The target was the DNA repair protein RadC from a Clostridiales bacterium, possibly just one domain of it. Its site combined a helical stretch from Tyr95 to Arg119, the strand residues Phe134 and Val172, a loop from Asn136 to Leu140 and another around Glu207. All structures and changes in binding described here were computed, and none was confirmed by experiment.

Target sequence: MAQGEKNIHAGHRERLKKRFLNGGLDGFEAHNVLELLLFFGVPQQDTNILAHRLIQRFSSLSKVLEAPYSELLEVPGMGPHTVTLLKFIPSLSRYYLKDRSSSKAMESGYEEIGSFLVRQYAGIENECVMGVFFDNGFHLQGCKVLHVGSVNSASFTLRCIADEVIMRKSSVVIIAHNHPHGLPLPSPDDLETTRRIEHFLSSCGIELAEHYIIAEHKFCGIVHARSLPAGQTAVREISWDTV

The starting design was a 69-residue minibinder that met the site mainly through its third helix: MTFRLSEDALLRILDRFYDATGSEEIYERGLDYYDEAIDSDDEDSVDKFILYVALIRIMLHRRRRRRRR

Predicted structure:
């Protein structure tokens, strides 16, 4: 009796686990989803019966997961460990979705600012340096050509930035320069100038959020490039048909 | 060439901003910029909306990474 019943239940659990691993939860009934979940919280009990008790008491999977801690404990077969597992699932789901979208949001923000700067440089044929300035609430204070010429006249570039951040009381700065008819790739001098600007602004409590290099419809951010895994590029391209 | 984002493009930016913020207060400020961009239909108002949303996305991501470390 006990051996045959254990083998029947073990086979069922293994089939449910295989089904999940092969195709996710598509086609699962609510009680089968709970049964699978409860296996990890109550591995030595019949979780099929427990899953049915939960659905009967609370009427749906979502209502089971949203039920108060104390009410879940009242269900025969539920203990503190297992109730904690159930309460964890909605919180984990929200955490996962936020974490997943944070990386996409970073890439989207990087690309949106780059696209804005491509538009600001449209029709400019000479190298020039722009600054974009923000207050401590991240509100835009202005976008301005700081000077015509190379960003790598670093002392002059720093003076121009300093004048603007003092006048505006900026907390965040983005800088950009262009390579007319060139590539959006940083030179060693561009990298060093960026470091100098970062250190200067940081000593004043100001963050350099990015240094964009603009080449026609393409851009590359030096700070963003540092954050990418080896083998990934920060170079992006906008499509003129979306403008 | 005059550059202009459509109302649908602005709506998509706003929707993605909601998903990323986790704060109704920050989202409501983004809504104010969105409304201004739609109502005024000028490039300056659109740029203000885009830059606000974009910077918030970057800064929230960086603050989360600093806390994880």
């Amino acid at each position: 009796m006990a051996q045959g019943e254990k083998n029947i239940h073990a086979g069922h659990r293994e089939r449910l686990k295989k089904r999940f691993l092969n195709g996710g939860l598509d086609g699962f009934e609510a009680h089968n989803v709970l049964e699978l979940l409860l296996f990890f919280g109550v591995p030595q009990q019949d979780t099929n019966i427990l899953a049915h008790r939960l659905i009967q008491r609370f009427s749906s999977l979502s209502k089971v997961l949203e039920a108060p801690y104390s009410e879940l404990l009242e269900v025969p077969g539920m203990g503190p460990h297992t109730v904690t597992l159930l309460k964890f699932i909605p919180s984990l789901s929200r955490y996962y979705l936020k974490d997943r979208s944070s990386s996409k949001a970073m890439e989207s923000g990087y690309e949106e600012i780059g696209s804005f700067l491509v538009r600001q440089y449209a029709g400019i044929e000479n190298e020039c340096v722009m600054g974009v300035f923000f207050d401590n609430g991240f509100h835009l204070q202005g976008c301005k050509v700081l000077h015509v010429g190379s960003v790598n006249s670093a002392s002059f570039t720093l003076r121009c930035i300093a004048d603007e951040v003092i006048m505006r009381k900026s907390s965040v700065v983005i800088i950009a320069h262009n390579h007319p008819h060139g590539l959006p790739l940083p030179s060693p001098d561009d990298l060093e100038t960026t470091r100098r600007i970062e250190h200067f602004l940081s000593s004043c409590g100001i963050e350099l959020a990015e240094h964009y290099i603009i080449a026609e419809h393409k851009f590359c951010g030096i700070v963003h490039a540092r954050s990418l895994p080896a083998g990934q590029t920060a170079v992006r391209e906008i499509s003129w048909d979306t403008v | 060439m005059t550059f202009r984002l459509s109302e649908d493009a602005l709506l998509r930016i706003l929707d993605r901003f909601y998903d990323a913020t986790g704060s109704e207060e920050i989202y409501e400020r983004g809504l104010d910029y969105y409304d201004e961009a739609i109502d005024s239909d000028d490039e300056d108002s659109v740029d203000k909306f885009i830059l606000y949303v974009a910077l918030i996305r970057i800064m929230l991501h960086r603050r989360r990474r600093r806390r994880r470390r």

Below, residues numbered up to 69 belong to the binder, and higher numbers to the target. Each mutant was made from, and compared with, the parent sequence, meaning the best design at that point.

The first mutant was Val53Tyr + Leu55Arg + Ile56Thr, all in helix 3. Val53 had grazed Glu112, Leu55 had packed against Phe134, Phe138 and Val172, and Ile56 against Phe138. Given these substitutions, the binder was predicted to bind far worse. No reliable pose emerged. Burying a charged arginine among nonpolar target residues was a plausible cause, though the other substitutions may have contributed.

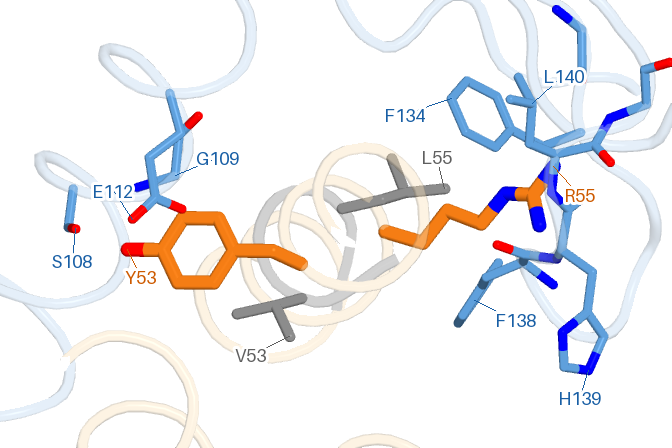
Leu55Arg and Val53Tyr, laid onto the parent's pose near Glu112, Phe134 and Phe138, with old side chains in gray, new ones in orange and target residues in blue. Here and below, any dashes link polar atoms that lie close in one sampled model; the description keeps to bonds found in a majority of the models.

In Phe17Tyr + Ile50Arg + Arg62Lys, Phe17 of helix 1 had lacked a steady contact, and Ile50 had only brushed Glu112 and Arg119. Arg62 had formed a salt bridge with Glu207 and a hydrogen bond to the Ala209 backbone. The predicted effect was affinity-enhancing, and this mutant became the parent sequence. Tyr17 reached Phe138, Lys62 kept the arginine's interactions, and Arg50 paired with Glu112, which lost its bridge to Arg57. The added aromatic packing and new ion pair may have outweighed Arg50's closeness to the like-charged Arg119.

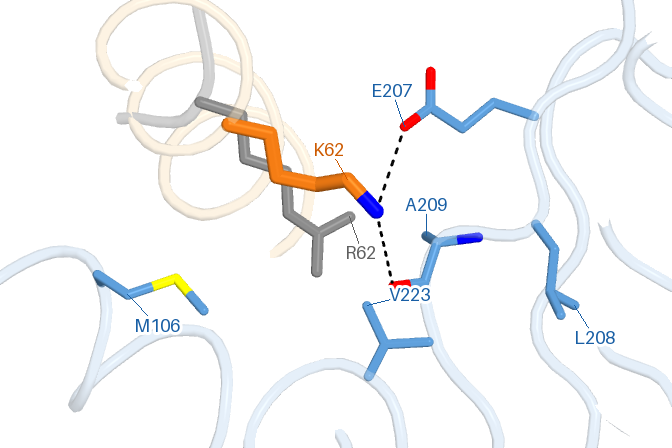
Arg62Lys beside the target's Glu207, Leu208 and Ala209.

Ile26Val + Arg69Gln changed a helix 2 residue lying against Gly137 and Phe138, and a terminal residue with no lasting contact. When the pair was introduced, predicted binding improved greatly, and both were carried forward. Val26 kept the same partners, Gln69 stayed free, and neighboring Glu25 now packed against Asn136. The smaller valine may have let helix 2 settle closer to the target loop.

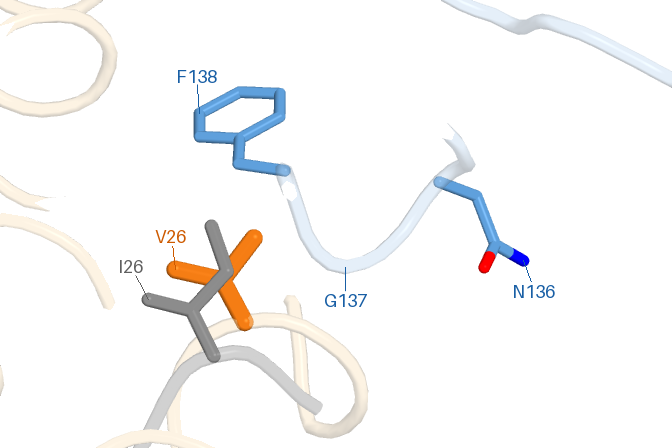
Ile26Val next to the target's Asn136, Gly137 and Phe138.

Arg12Asp + Arg29Ala + Glu36Lys altered just one contacting residue, Arg29 of helix 2, which had bridged to Asp135 and leaned on His139. In the model, this variant looked like a worse binder than the parent sequence. Ala29 still touched His139 but could not form an ion pair, and the bridge from Asp47 to Arg119 also went. Those losses might explain the result, though the two charge reversals could also have mattered.

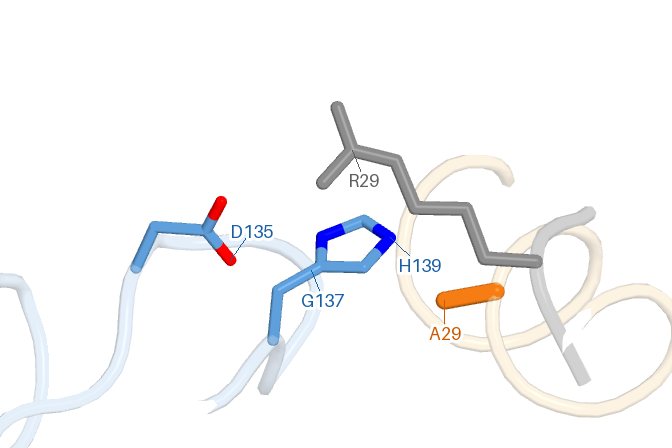
Arg29Ala with the target's Asp135, Gly137 and His139.

Met1Glu + Leu55Val + Arg57Val replaced the unengaged first residue, the leucine against Phe134, Phe138 and Val172, and an arginine that touched Ala105 and hydrogen-bonded to Ser108. They were predicted to render the binder far less potent. Val55 fell short of Val172, Val57 could not bond to Ser108, and Val26 lost its hold on the target loop. Shorter side chains probably loosened the fit, and valine also favors helices less than either residue it replaced.

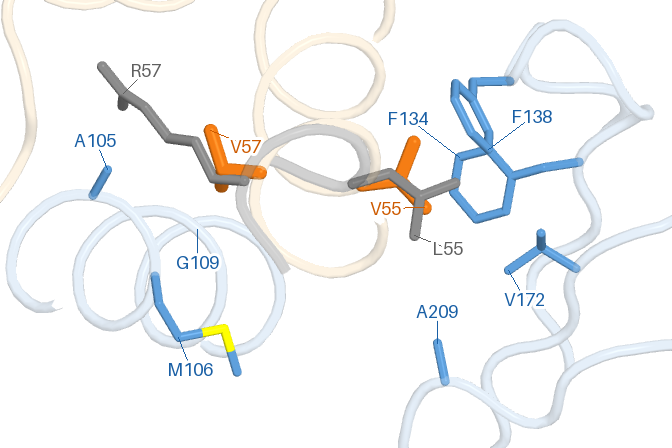
Leu55Val and Arg57Val facing the target's Ala105, Phe134, Phe138 and Val172.

Ile56Val removed one methyl group from a helix 3 residue resting on Phe138. With it, the binder was expected to bind worse. Val56 still met Phe138, but Leu51 lost contact with Phe134, suggesting that the isoleucine's bulk helped seat the helix.

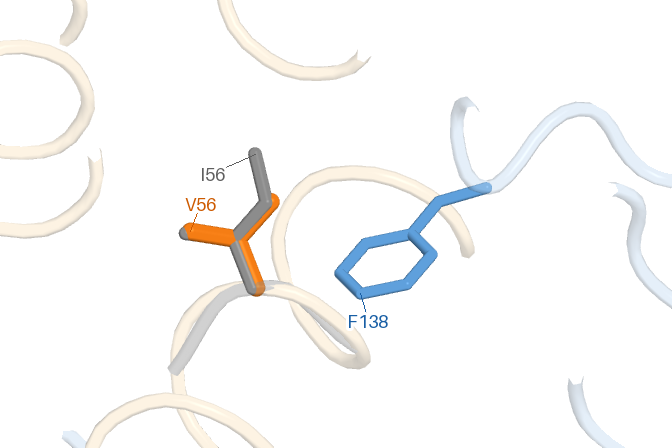
Ile56Val against the target's Phe138.

Tyr52Gln replaced a helix 3 ring that had packed against Phe138 and His139. It was computed to be strongly affinity-reducing. Gln52 still touched Phe138 and made hydrogen bonds to His139 and the Gly137 backbone, while Lys62 lost its bond to the Leu208 backbone. The new polar contacts, which must compete with water, apparently could not replace a broad aromatic surface.

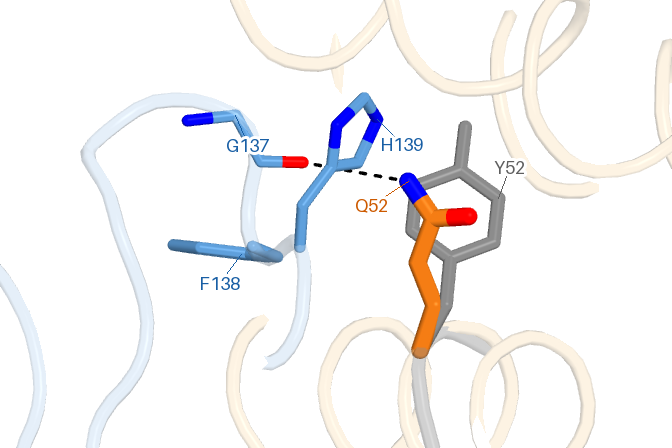
Tyr52Gln beside the target's Gly137, Phe138 and His139.

Glu43Ser + Lys62Thr + Arg66Ile affected both ends of helix 3. Glu43 had grazed Arg119, Lys62 and Arg66 had both paired with Glu207, and Lys62 had also bonded to the backbone of Leu208 and Ala209. With these in place, modelled binding weakened sharply. Thr62 scarcely reached Glu207, and Ser43 and Ile66 made no steady contact. Arg63 took up a bridge to Glu207, but that seemed a poor replacement for the lost charges and backbone bonds.

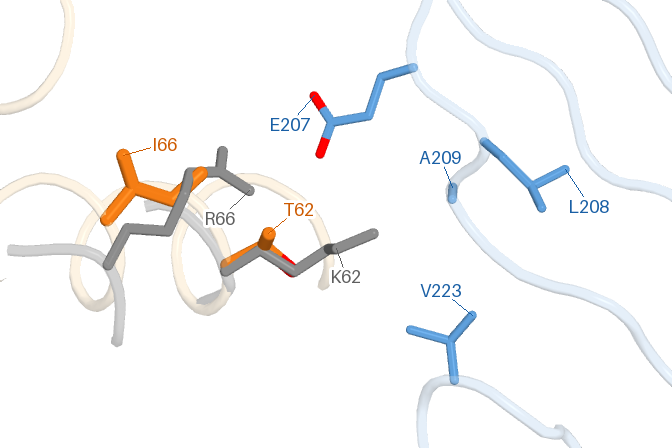
Lys62Thr and Arg66Ile near the target's Glu207, Leu208 and Ala209.

Ala20Val + Leu55Ala combined a helix 1 position outside the interface with the leucine that met Phe134, Phe138 and Val172. The variant looked like a much worse binder in the prediction. Ala55 touched both phenylalanines but not Val172, and Lys62 lost its bond to Ala209. Since Val20 stayed clear of the target, an underfilled pocket at position 55 was the likelier cause.

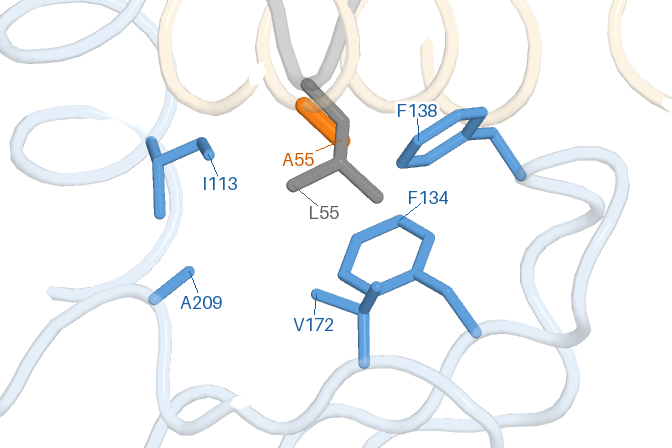
Leu55Ala among the target's Phe134, Phe138 and Val172.

In Val26Ile + Arg64Lys, the valine had lain against Gly137 and Phe138, and the arginine, late in helix 3, had hydrogen-bonded to Ser102. The pair was expected to make the binder less potent. Both new residues kept those contacts, but Glu25 left Asn136, Leu51 left Phe134 and Lys62 lost its Ala209 bond. This again suggested that extra bulk at position 26 shifted the binder.

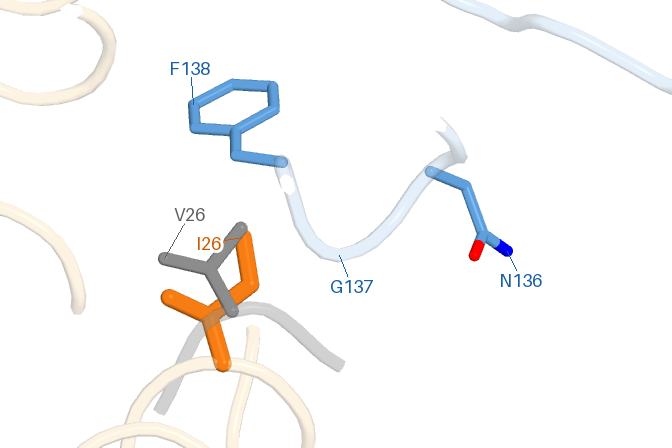
Val26Ile alongside the target's Asn136, Gly137 and Phe138.

Asp42Thr fell in the loop before helix 3, where the aspartate had no stable contact with the target. Given this substitution, the binder was predicted to bind worse. Thr42 made no contact either, so the interface offered no explanation.

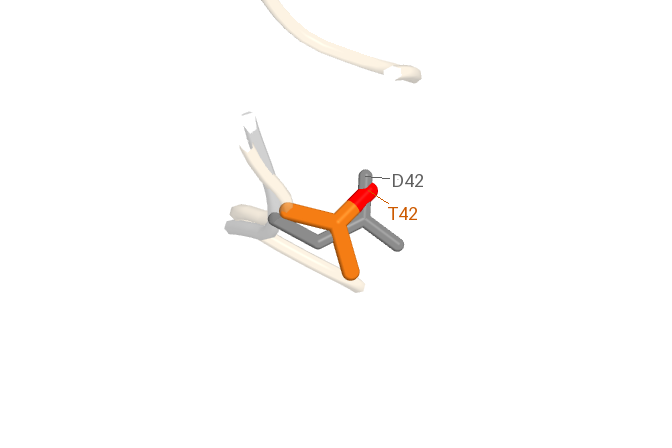
Asp42Thr, with no target residue close enough to be drawn.

Glu25Gln + Val26Ile + Leu55Val changed two helix 2 residues that together covered Asn136, Gly137 and Phe138, plus the leucine reaching Phe134, Phe138 and Val172. The computed effect was a large loss of affinity. Gln25 disengaged, Ile26 kept only Phe138, and Val55 again missed Val172. Met59 reached Val172 instead, apparently without making up for looser packing on both helices.

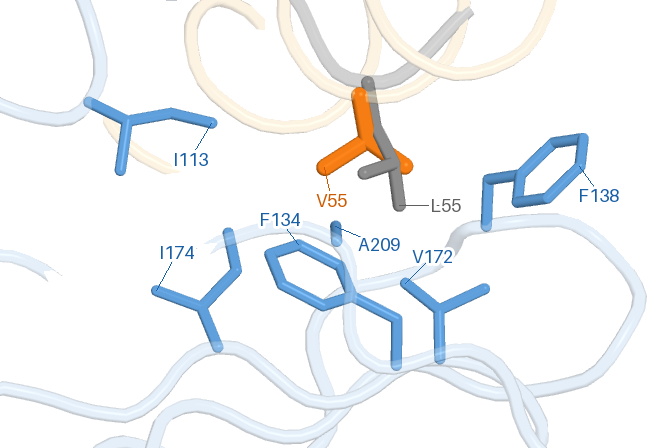
Leu55Val surrounded by the target's Ile113, Phe134, Phe138 and Val172.

In Tyr52Phe + His61Arg, both in helix 3, the tyrosine had rested on Phe138 and His139, and the histidine on Met106. When they were introduced, predicted binding weakened. Arg61 added a salt bridge to Glu107 and hydrogen bonds to His224 and Ser227. However, Phe52 lost His139, Leu51 lost Phe134, Ile58 lost Met106 and Asp47 lost its bridge to Arg119. Gains at the rim seemed to come at the expense of central packing, though neither substitution was tested alone.

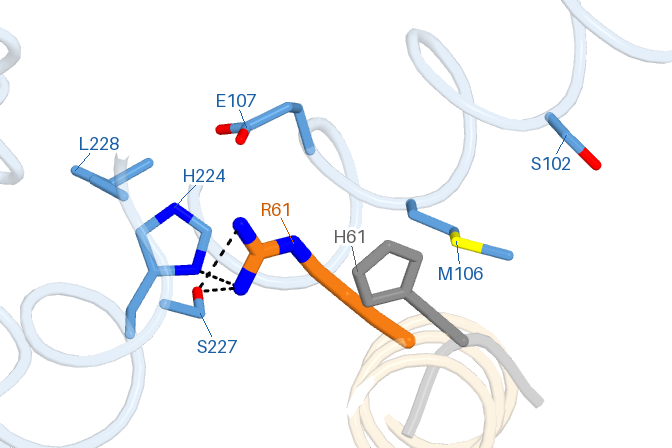
His61Arg near the target's Met106, Glu107, His224 and Ser227.

Arg29Ala + Tyr52Gln replaced two residues that had packed against His139, with Arg29 also bridging to Asp135 and Tyr52 also covering Phe138. As modelled, the variant looked like a worse binder. Ala29 touched Gly137 and His139, while Gln52 touched Phe138 and bonded to the Gly137 backbone. Losing the ring and the salt bridge probably hurt, but the contacts did not explain why the drop was milder than with Tyr52Gln alone.

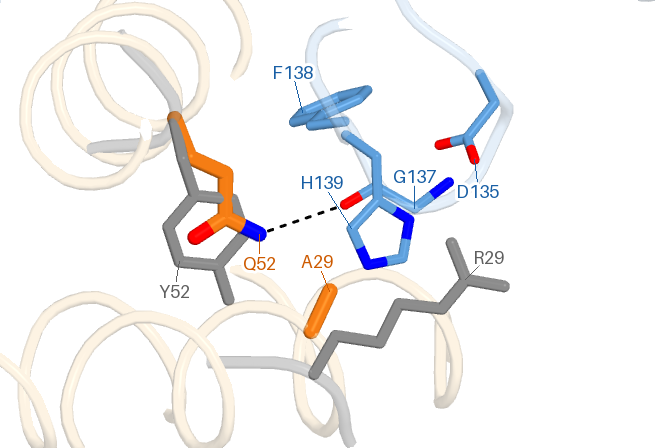
Tyr52Gln and Arg29Ala around the target's Asp135, Gly137, Phe138 and His139.

Val26Leu changed only the helix 2 residue lying on Gly137 and Phe138. It was predicted to leave the binder less potent. Leu26 kept both partners, but Glu25 came away from Asn136, as it had with isoleucine. Because glycine has no side chain, a small residue here probably allowed a closer approach to the target's backbone.

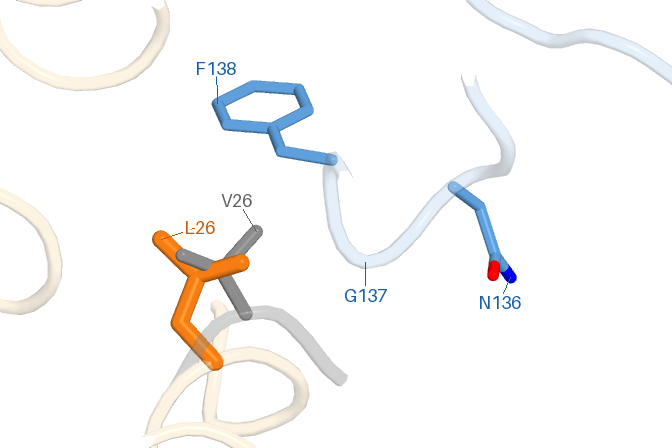
Val26Leu by the target's Asn136, Gly137 and Phe138.

Glu43Asp + Leu55Asp + Ile58Val lay along helix 3. Glu43 had brushed Arg119, Leu55 had met Phe134, Phe138 and Val172, and Ile58 had packed against Met106 and Gly109. With these substitutions, the binder was expected to bind far worse. It could not be placed reliably on the target. A carboxylate in the hydrophobic pocket was the most plausible culprit, since burying it means stripping away its water.

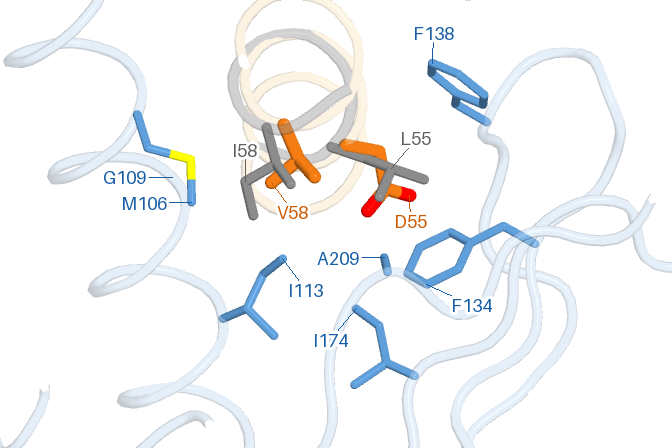
Leu55Asp and Ile58Val, laid onto the parent's pose near the target's Met106, Gly109, Phe134 and Phe138.

Ser45Thr sat early in helix 3, where the serine had no steady partner on the target. It was predicted to enhance affinity and was kept. Thr45 made no contact either, and the only difference noted was Arg50 lying close to the like-charged Arg119, so the contacts did not account for the gain.

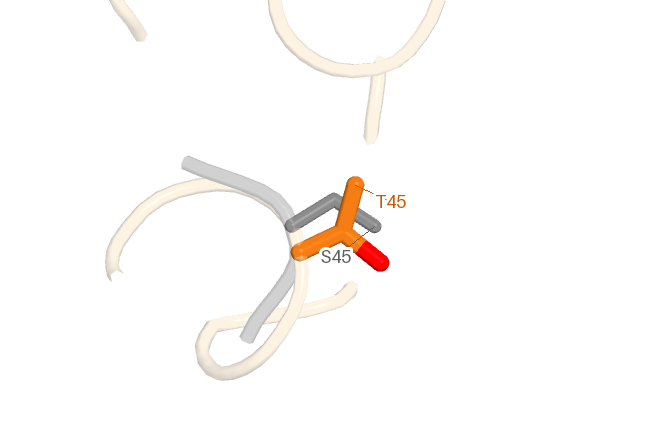
Ser45Thr, with no target residue near enough to be shown.

The best design overall carried Phe17Tyr + Ile26Val + Ser45Thr + Ile50Arg + Arg62Lys + Arg69Gln. It had a confidently modelled interface and was predicted to bind far better than the starting design.

Final sequence: MTFRLSEDALLRILDRYYDATGSEEVYERGLDYYDEAIDSDDEDTVDKFRLYVALIRIMLHKRRRRRRQ

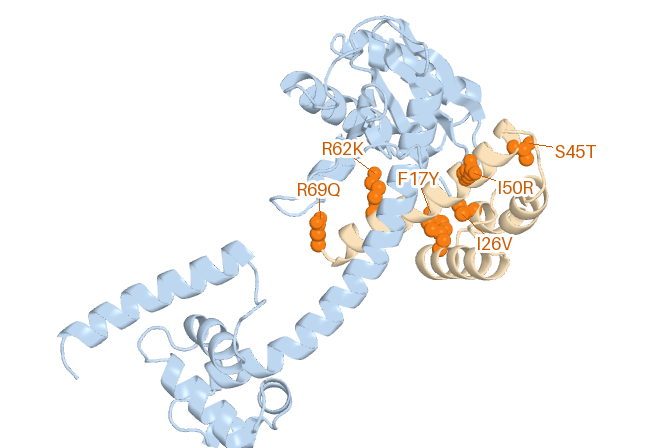
The final complex, with the target in pale blue, the binder in pale orange and side chains that differ from the start as orange spheres.

The predictions favored a hydrophobic core on binder helix 3, with Leu51, Ala54, Leu55, Ile56, Ile58 and Met59 covering the target's Met106, Gly109, Ile113, Phe116, Phe134, Phe138 and Val172. Leucine appeared to suit position 55, since every mutant with a shorter or charged residue there fared far worse, although always alongside other substitutions. Against the target's Gly137 to His139 loop, single substitutions supported tyrosine over glutamine at 52, isoleucine over valine at 56 and valine over leucine at 26.

Around that core, the favored designs had complementary charges: Asp47 for the target's Arg119, Arg50 for Glu112, Lys62 and Arg66 for Glu207, and Arg68 for Asp99. Position 62 seemed to need a long, positive side chain that could also reach the Ala209 backbone. The predictions argued against burying charge at 55, adding bulk at 26, removing the positive charges facing Glu207, and trading central packing for extra polar contacts.